# Reading the interface between a minibinder and a PTS EIIA domain

The target was a PTS EIIA type-2 domain-containing protein from Gemmatimonadota, possibly one domain of a longer chain. Its binding site spanned several helices, a stretch of strand and neighboring loops, with a mixture of hydrophobic, polar and charged side chains.

Target sequence: MRLREFFSEDAISLDLQSTTKDAVLKELVGLLKLDEKAQAMLFKMLKRRETLGSTGIGNRIAIPHCRSLVVSRLRCGFGRSLKGIDFKAIDDQPVNYFFLIVAPPLEVSNQYLPVLGKIAQFAKESDVSARLAKLPTPPEFLALLEEKNI

Starting 71-residue minibinder: GNAEIIILFLFALLERFLTEEEMEELEEKLSKKYSQKEMDRKERKFVEKNKDLNIEEMVKAFIEFLKKLAQ

The predicted pose of the binder on its target:
């Protein structure tokens, strides 16, 4: 199982437009291209998860995540904000790089913990922040995931 | 460093010990009671206090910690 397999090109944005925490959560959900009702439900779930403790884990990275019945398979998205967003990260720094994980219930899929672990592993590599900053296109994000062989 | 990653995993692991309904009730109660910043602080203290536990022991302790906060 390779992390690259959980991302599609059209769920990658290298120029997020949002300037606030709530707005970026909505924009990230929009990358999954679900219907309006599903998007509203996911936003609510992600926002509630954030109130229990920031998923902005430092080094300009956040990993907003939830489980929801609105997806039938685990879905990932990636977003970059060039300016950075006040996401209330634990290190009090702006967040530039967002990894979205939406998993179906445990009864449907057991991939949630493995995918979360792979993203955390990728995010901790010393050169990743610099590499993400310079990405020119979504295919090169996918190539970076493959290069790291995670 | 490591505390923030551990906390992500603790929340993701709740499903092994709680039903979806139990998790939703717990999350709702906590989010009404504490700000995100308060929760960040409490969770970091929890990890520091319990750093010698293995992950399975720590998740069980984390569940009791969350339930106590939600009371």

All structures and outcomes here came from computational prediction, and none was measured. Each design made one change to the baseline, meaning the best binder found up to that point.

## Helix 1 and the N-terminal loop

The first design made the change L8N in binder helix 1, and predicted engagement of the target waned sharply. Binder Leu8 had nestled against target Thr55, Ile57 and Leu116, whereas the Asn8 variant could not be placed reliably on the target. Asparagine is close to leucine in size, but its amide is costly to bury without good hydrogen-bond partners. The loss of hydrophobic packing was therefore a plausible cause, and the starting binder remained the baseline.

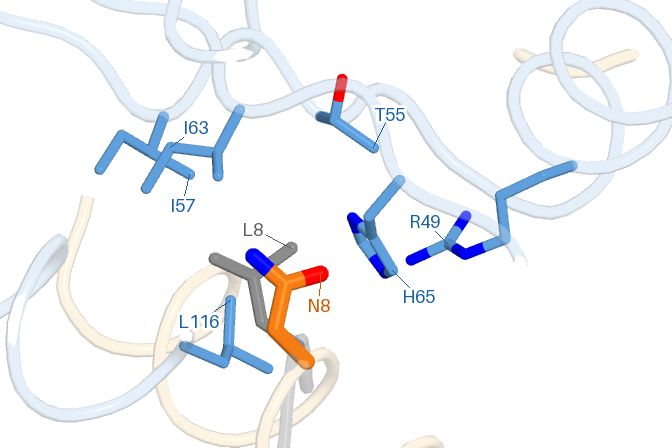
The L8N variant is laid onto the earlier pose, with the old side chain in gray, the new one in orange and target residues, including Thr55, Ile57 and Leu116, in blue. The close-ups each come from a single predicted structure, whose polar contacts are dashed; the text goes by what most predictions agree on, which may be fewer bonds.

Carrying L8W, the binder was predicted to be far weaker than the baseline. Again no trustworthy pose emerged to compare with leucine's contacts to target Thr55, Ile57 and Leu116. Tryptophan offers plenty of nonpolar surface, so hydrophobicity alone seemed insufficient. Its broad, rigid ring was probably too large for the space.

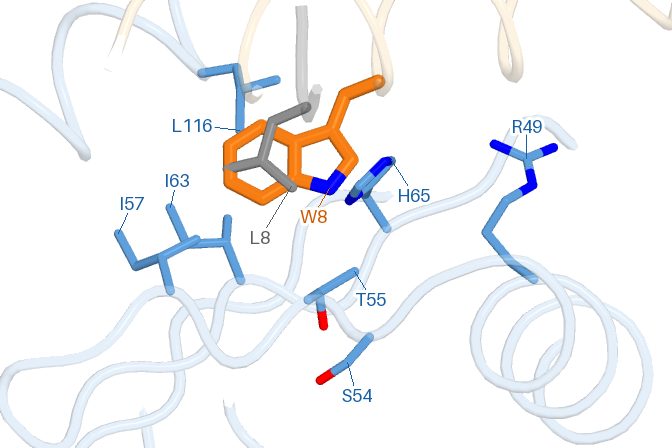
L8W is shown among target Arg49, Thr55, Ile57, Ile63, His65 and Leu116.

The E15A variant, changed farther along helix 1, lost a great deal of predicted affinity. Binder Glu15 had formed a salt bridge with target Arg67 and rested against both that residue and target Leu106. With alanine, the binder's placement became uncertain. A methyl group supplies neither the charge nor the reach of glutamate, and this design could not separate those two losses.

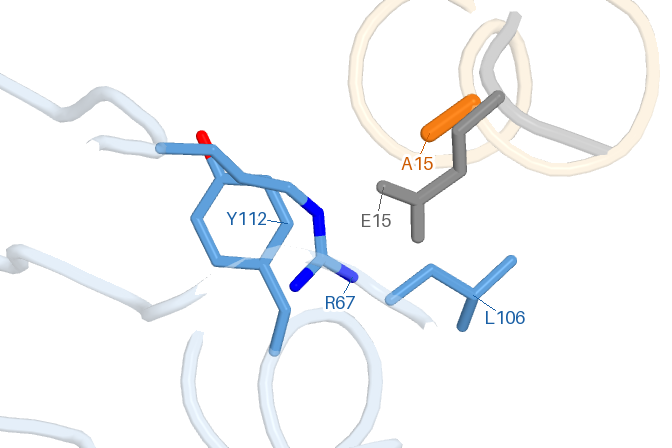
The E15A variant is overlaid on the earlier pose beside target Arg67, Leu106 and Tyr112.

After N2D, in the N-terminal loop, the binder was expected to bind about as before. Binder Asn2 had hydrogen-bonded to target Lys124, while Asp2 only grazed it. An acid near a lysine looks attractive on paper, but no salt bridge appeared, perhaps because a chain end is mobile and well hydrated. The baseline stayed unchanged.

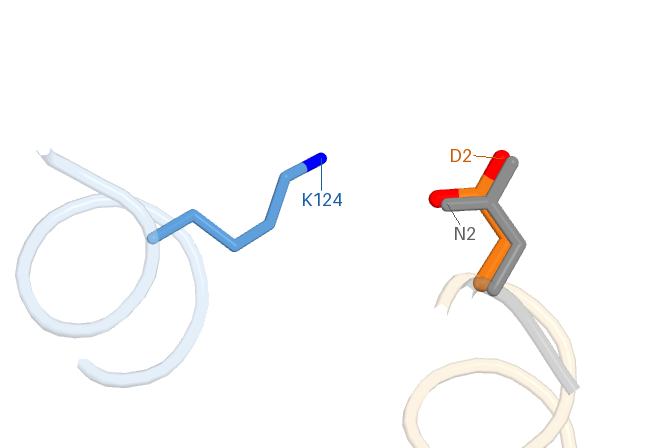
N2D is shown next to target Lys124.

For the binder in complex with the target, R16D in helix 1 was computed to be an affinity-enhancing change. Binder Arg16 had made no consistent target contact, but Asp16 formed a salt bridge with target Arg67 and lay against target Leu106. Replacing a positive charge near an arginine with a negative one probably improved the electrostatic match.

The surroundings also adjusted. Binder Glu15 gave up its own salt bridge to target Arg67 and its contact with target Leu106, and hydrogen-bonded to the Arg67 backbone instead. Binder Leu8 gained contact with target Ile63 and His65, while binder Glu27 lost its salt bridge to target Arg48. R16D was carried forward as the new baseline.

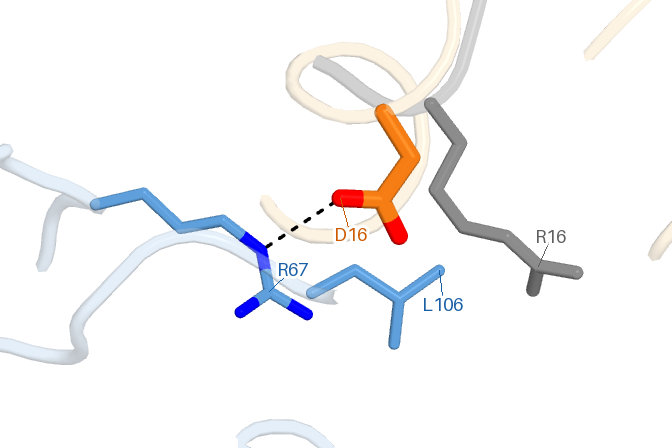
R16D is shown with target Arg67 and Leu106, with the old binder laid onto the new pose.

## Helices 2 and 3, around target Leu52

The L30I mutant, altered in helix 2, was expected to bind the target much as the baseline did. Both leucine and isoleucine sat against target Leu52, and elsewhere binder Glu15 gained a hydrogen bond to target Tyr112. The Leu52 contact apparently tolerated different branching when size and hydrophobicity were preserved. The change was not kept.

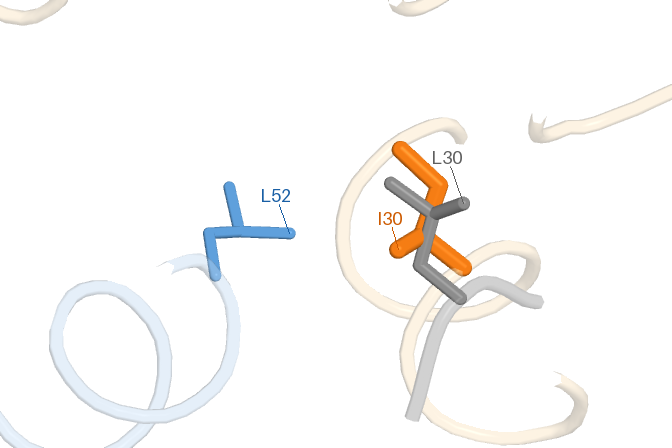
L30I is shown beside target Leu52.

Modelled engagement of the target by the D40S variant, changed in helix 3, persisted essentially unchanged. Binder Asp40 had hydrogen-bonded to the backbone of target Ser54, whereas Ser40 only brushed target Gly53, Ser54 and Ile90. Binder Gln36 also lost contact with target Gly53 and Ser54, along with its hydrogen bond to the backbone of target Lys88. These interactions seemed to contribute little overall, as can happen when water is an equally good partner. Asp40 stayed in the baseline.

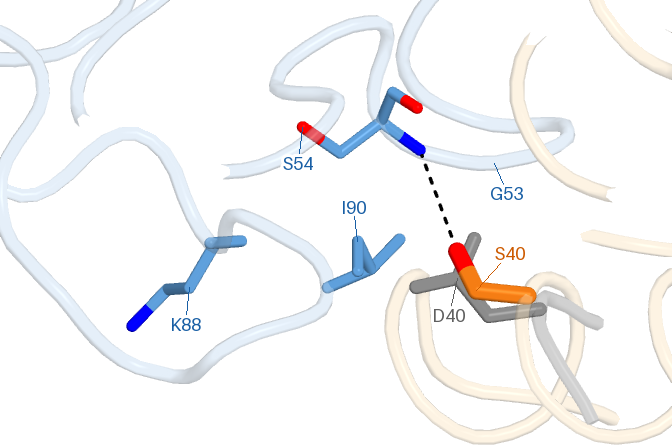
D40S is shown with target Gly53, Ser54, Lys88 and Ile90.

With L30D, the design was predicted to be a much weaker binder than the baseline. Where binder Leu30 had leaned on target Leu52, aspartate made only glancing contact with target Thr51 and Leu52. The effects reached helix 1, where binder Glu4 lost target Ile57 and Ile90, and binder Leu8 lost target Thr55. New interactions of binder Glu15 and Met23 with target Arg48 did not compensate. Read alongside L30I, this suggested that position 30 needed a nonpolar side chain more than it needed leucine's exact shape.

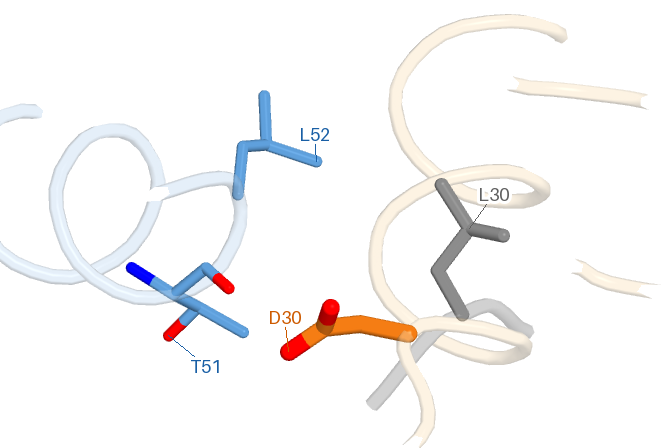
L30D is shown near target Thr51 and Leu52.

The E27K variant, also in helix 2, suffered a large loss of predicted affinity. Binder Glu27 had lain against target Arg48 and Leu52, while Lys27 contacted target Thr51 and Leu52, and binder Glu20 now met target Arg48. Helix 1 lost the contacts of binder Glu4, Leu8 and Asp16 with target Ile57, Ile63 and Leu106, respectively. Although Glu27 had no salt bridge in this baseline, reversing its charge near target Arg48 probably introduced repulsion and shifted the binder. The change was discarded.

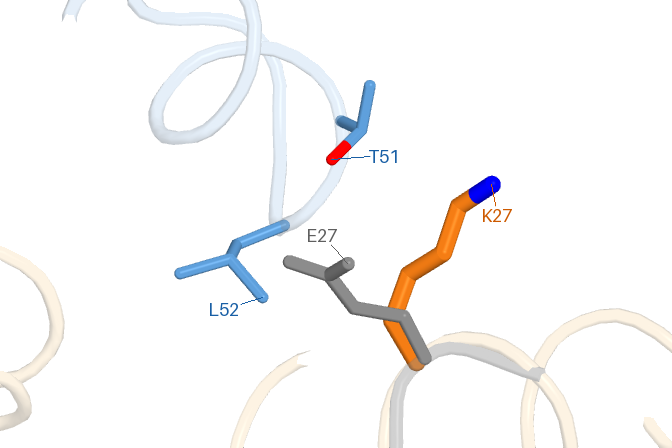
E27K is shown with target Thr51 and Leu52, with the old binder superimposed on the new pose.

Following E43L in helix 3, the binder was predicted to hold on about as tightly as before. Old and new side chains alike only skimmed target Leu52 and Gly53, although binder Glu15 picked up a hydrogen bond to target Tyr112. A hydrophobic residue helps mainly when it becomes buried, and this one probably sat too far out. The baseline retained Glu43.

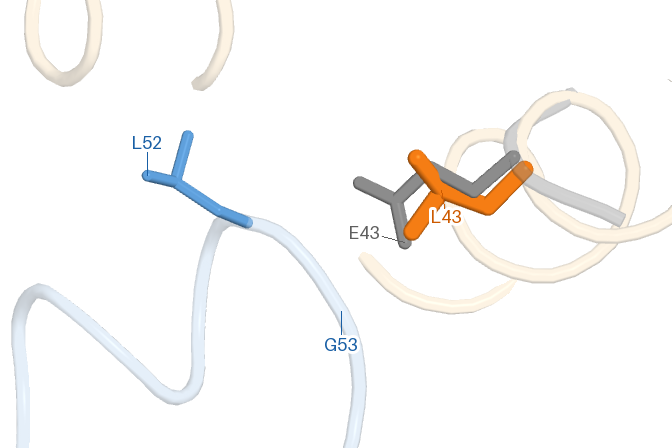
E43L is shown near target Leu52 and Gly53.

## The nonpolar face of helix 1

In the modelled complex, I5K was an affinity-reducing change. Binder Ile5 had rested on target Ala120, and lysine kept that contact, but binder Leu8 lost touch with target Ile63. Lysine's methylene chain can partly stand in for an aliphatic residue. The penalty may have come from its flexibility or from bringing a positive charge near target Lys124, and Ile5 was retained.

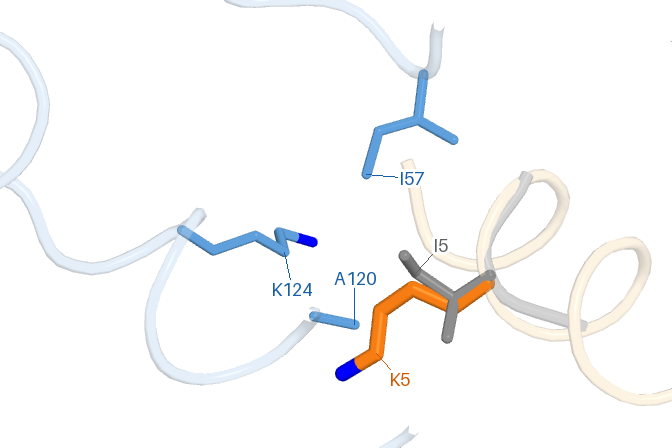
I5K is shown with target Ile57, Ala120 and Lys124.

The L8Y mutant was expected to bind the target far less avidly than the baseline. Binder Leu8 was by then surrounded by target Thr55, Ile57, Ile63, His65 and Leu116, and with tyrosine the prediction gave no dependable arrangement of the complex. As with tryptophan, the likely explanation was that a large aromatic ring did not fit a recess suited to leucine.

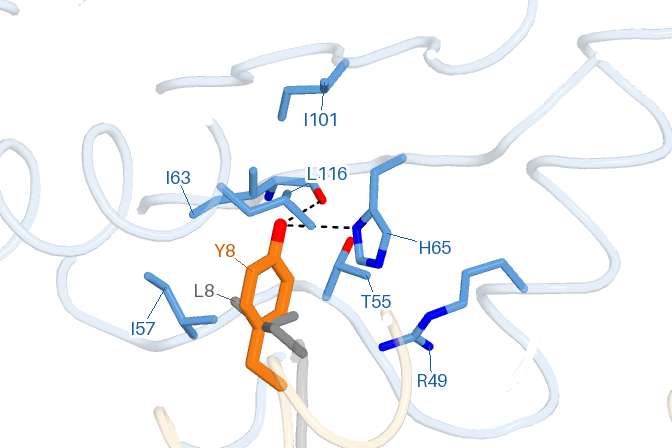
L8Y is shown among target Thr55, Ile57, Ile63, His65, Ile101 and Leu116.

## Helix 2, opposite target Lys44 and Arg48

Predicted engagement of the target by the E24D variant intensified. Binder Glu24 had lain against target Arg48 and formed a salt bridge with it, while Asp24 bridged to both target Lys44 and Arg48. Since the charge was the same, the shorter side chain probably positioned its carboxylate better between them.

Elsewhere, binder Met23 gained contact with target Arg48, and binder Glu27 with target Thr51. Binder Gln36 moved a hydrogen bond from the backbone of target Lys88 to that of target Glu50, and binder Leu8 lost target Ile63. E24D joined R16D in the baseline.

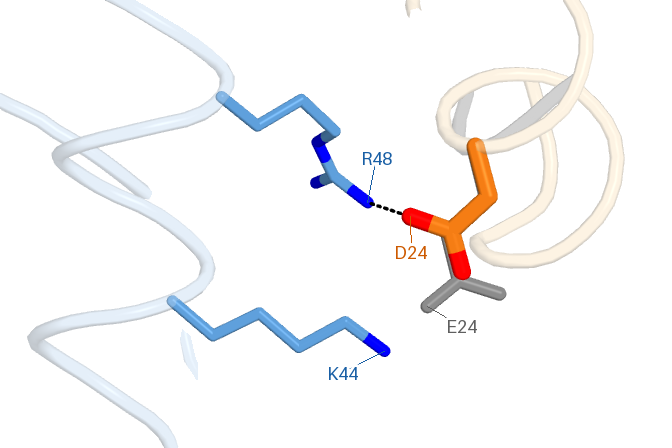
E24D is shown with target Lys44 and Arg48.

## Helix 1 and helix 4

Carrying L8N, now on the updated baseline, the binder was again predicted to be far weaker. Binder Leu8 had contacted target Thr55, Ile57, His65 and Leu116, with a hydrogen bond from its backbone to His65. This time the variant could be placed: Asn8 hydrogen-bonded to target Arg49 and touched target Ile63 and His65, but no longer met Thr55, Ile57 or Leu116.

Binder Phe9 also lost target Leu113, binder Gly1 gained a backbone hydrogen bond with target Ile57, and binder Gln36 switched back from target Glu50 to Lys88. The new polar contacts apparently could not replace leucine's hydrophobic packing, so Leu8 stayed.

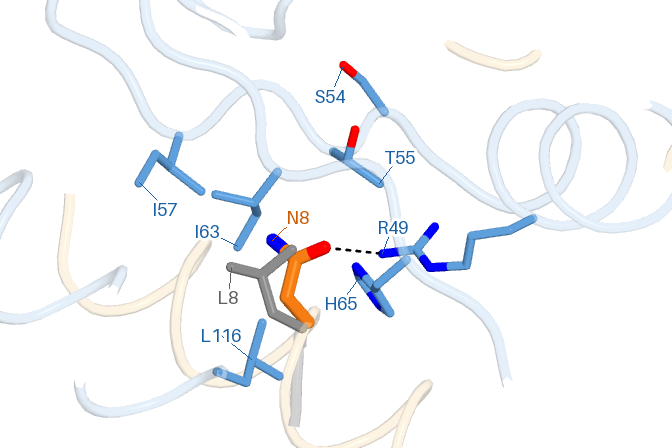
L8N is shown among target Arg49, Thr55, Ile57, Ile63, His65 and Leu116.

After E4D, near the start of helix 1, modelled binding was about as tight as before. Binder Glu4 had reached target Ile57 and Ile90, while the shorter Asp4 reached only Ile90. The backbone hydrogen bond from binder Leu8 to target His65 also disappeared. Neither lost contact seemed essential, and the change was not carried forward.

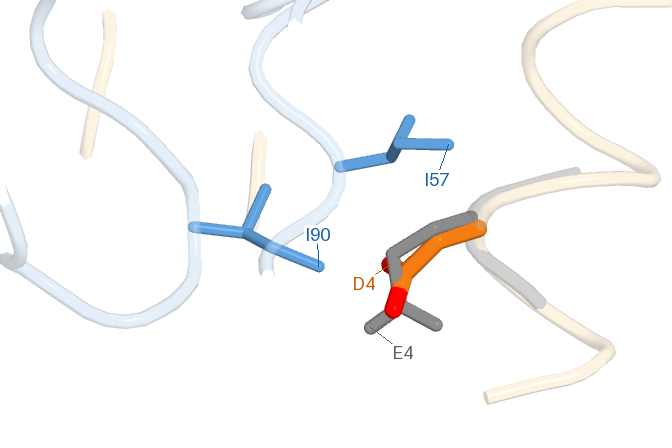
E4D is shown beside target Ile57 and Ile90.

For the complex, I55L in binder helix 4 was computed to be an affinity-neutral change. Neither isoleucine nor leucine made any sustained contact with the target, so this conservative swap presumably left the interface undisturbed. The baseline kept Ile55.

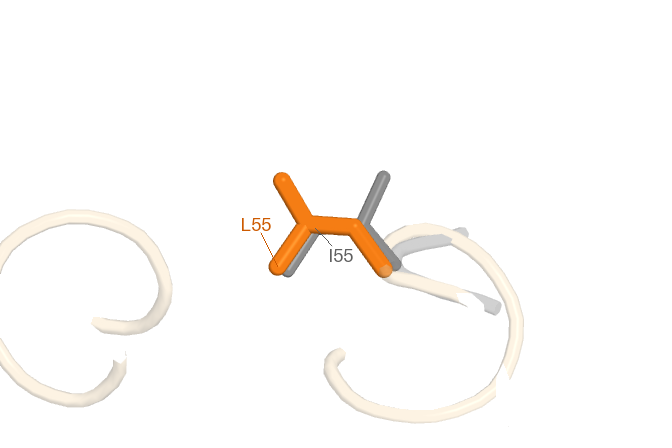
I55L is shown with no target residue close enough to be drawn.

## What this target wants from a binder

The best design combined R16D and E24D. It was predicted to bind far better than the starting binder, and its interface was modelled with confidence.

Final sequence: GNAEIIILFLFALLEDFLTEEEMDELEEKLSKKYSQKEMDRKERKFVEKNKDLNIEEMVKAFIEFLKKLAQ

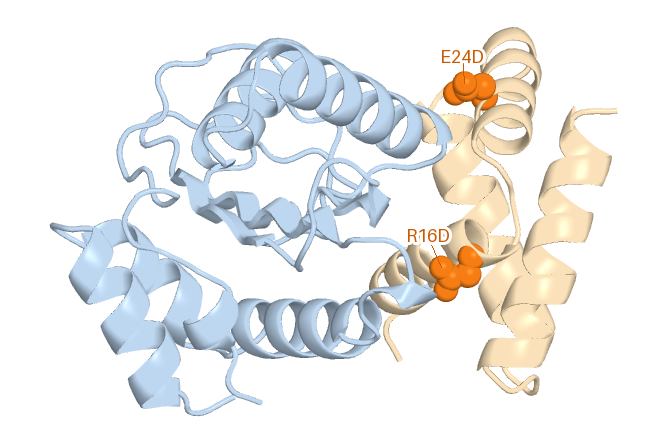
The whole final complex is shown with the target in pale blue, the binder in pale orange and the side chains changed by R16D and E24D as orange spheres.

The predictions favored a well-fitted hydrophobic face on helix 1, centered on binder Leu8 against target Thr55, Ile57, His65 and Leu116. Binder Ile5 was preferred to lysine beside target Ala120. Binder Phe9, Phe11, Ala12 and Leu13 extended the contact surface, although their importance was not tested. On helix 2, either leucine or isoleucine at position 30 suited target Leu52.

Around that core, the predictions favored acidic binder residues facing the target's basic ones: Glu15 and Asp16 at target Arg67, Asp24 at target Lys44 and Arg48, and Glu27 near target Arg48. Length mattered as well as charge at position 24, where aspartate outperformed glutamate. Binder positions 2, 4, 40, 43 and 55 each tolerated the substitution tried, without benefit.

The changes to avoid, by these predictions, were a small polar or bulky aromatic residue at binder position 8, an acid at 30, lysine at 5 or 27, and trimming Glu15 to alanine. The favored binder kept its aliphatic contacts snug and placed carboxylates within easy reach of the positive charges at the rim of the site.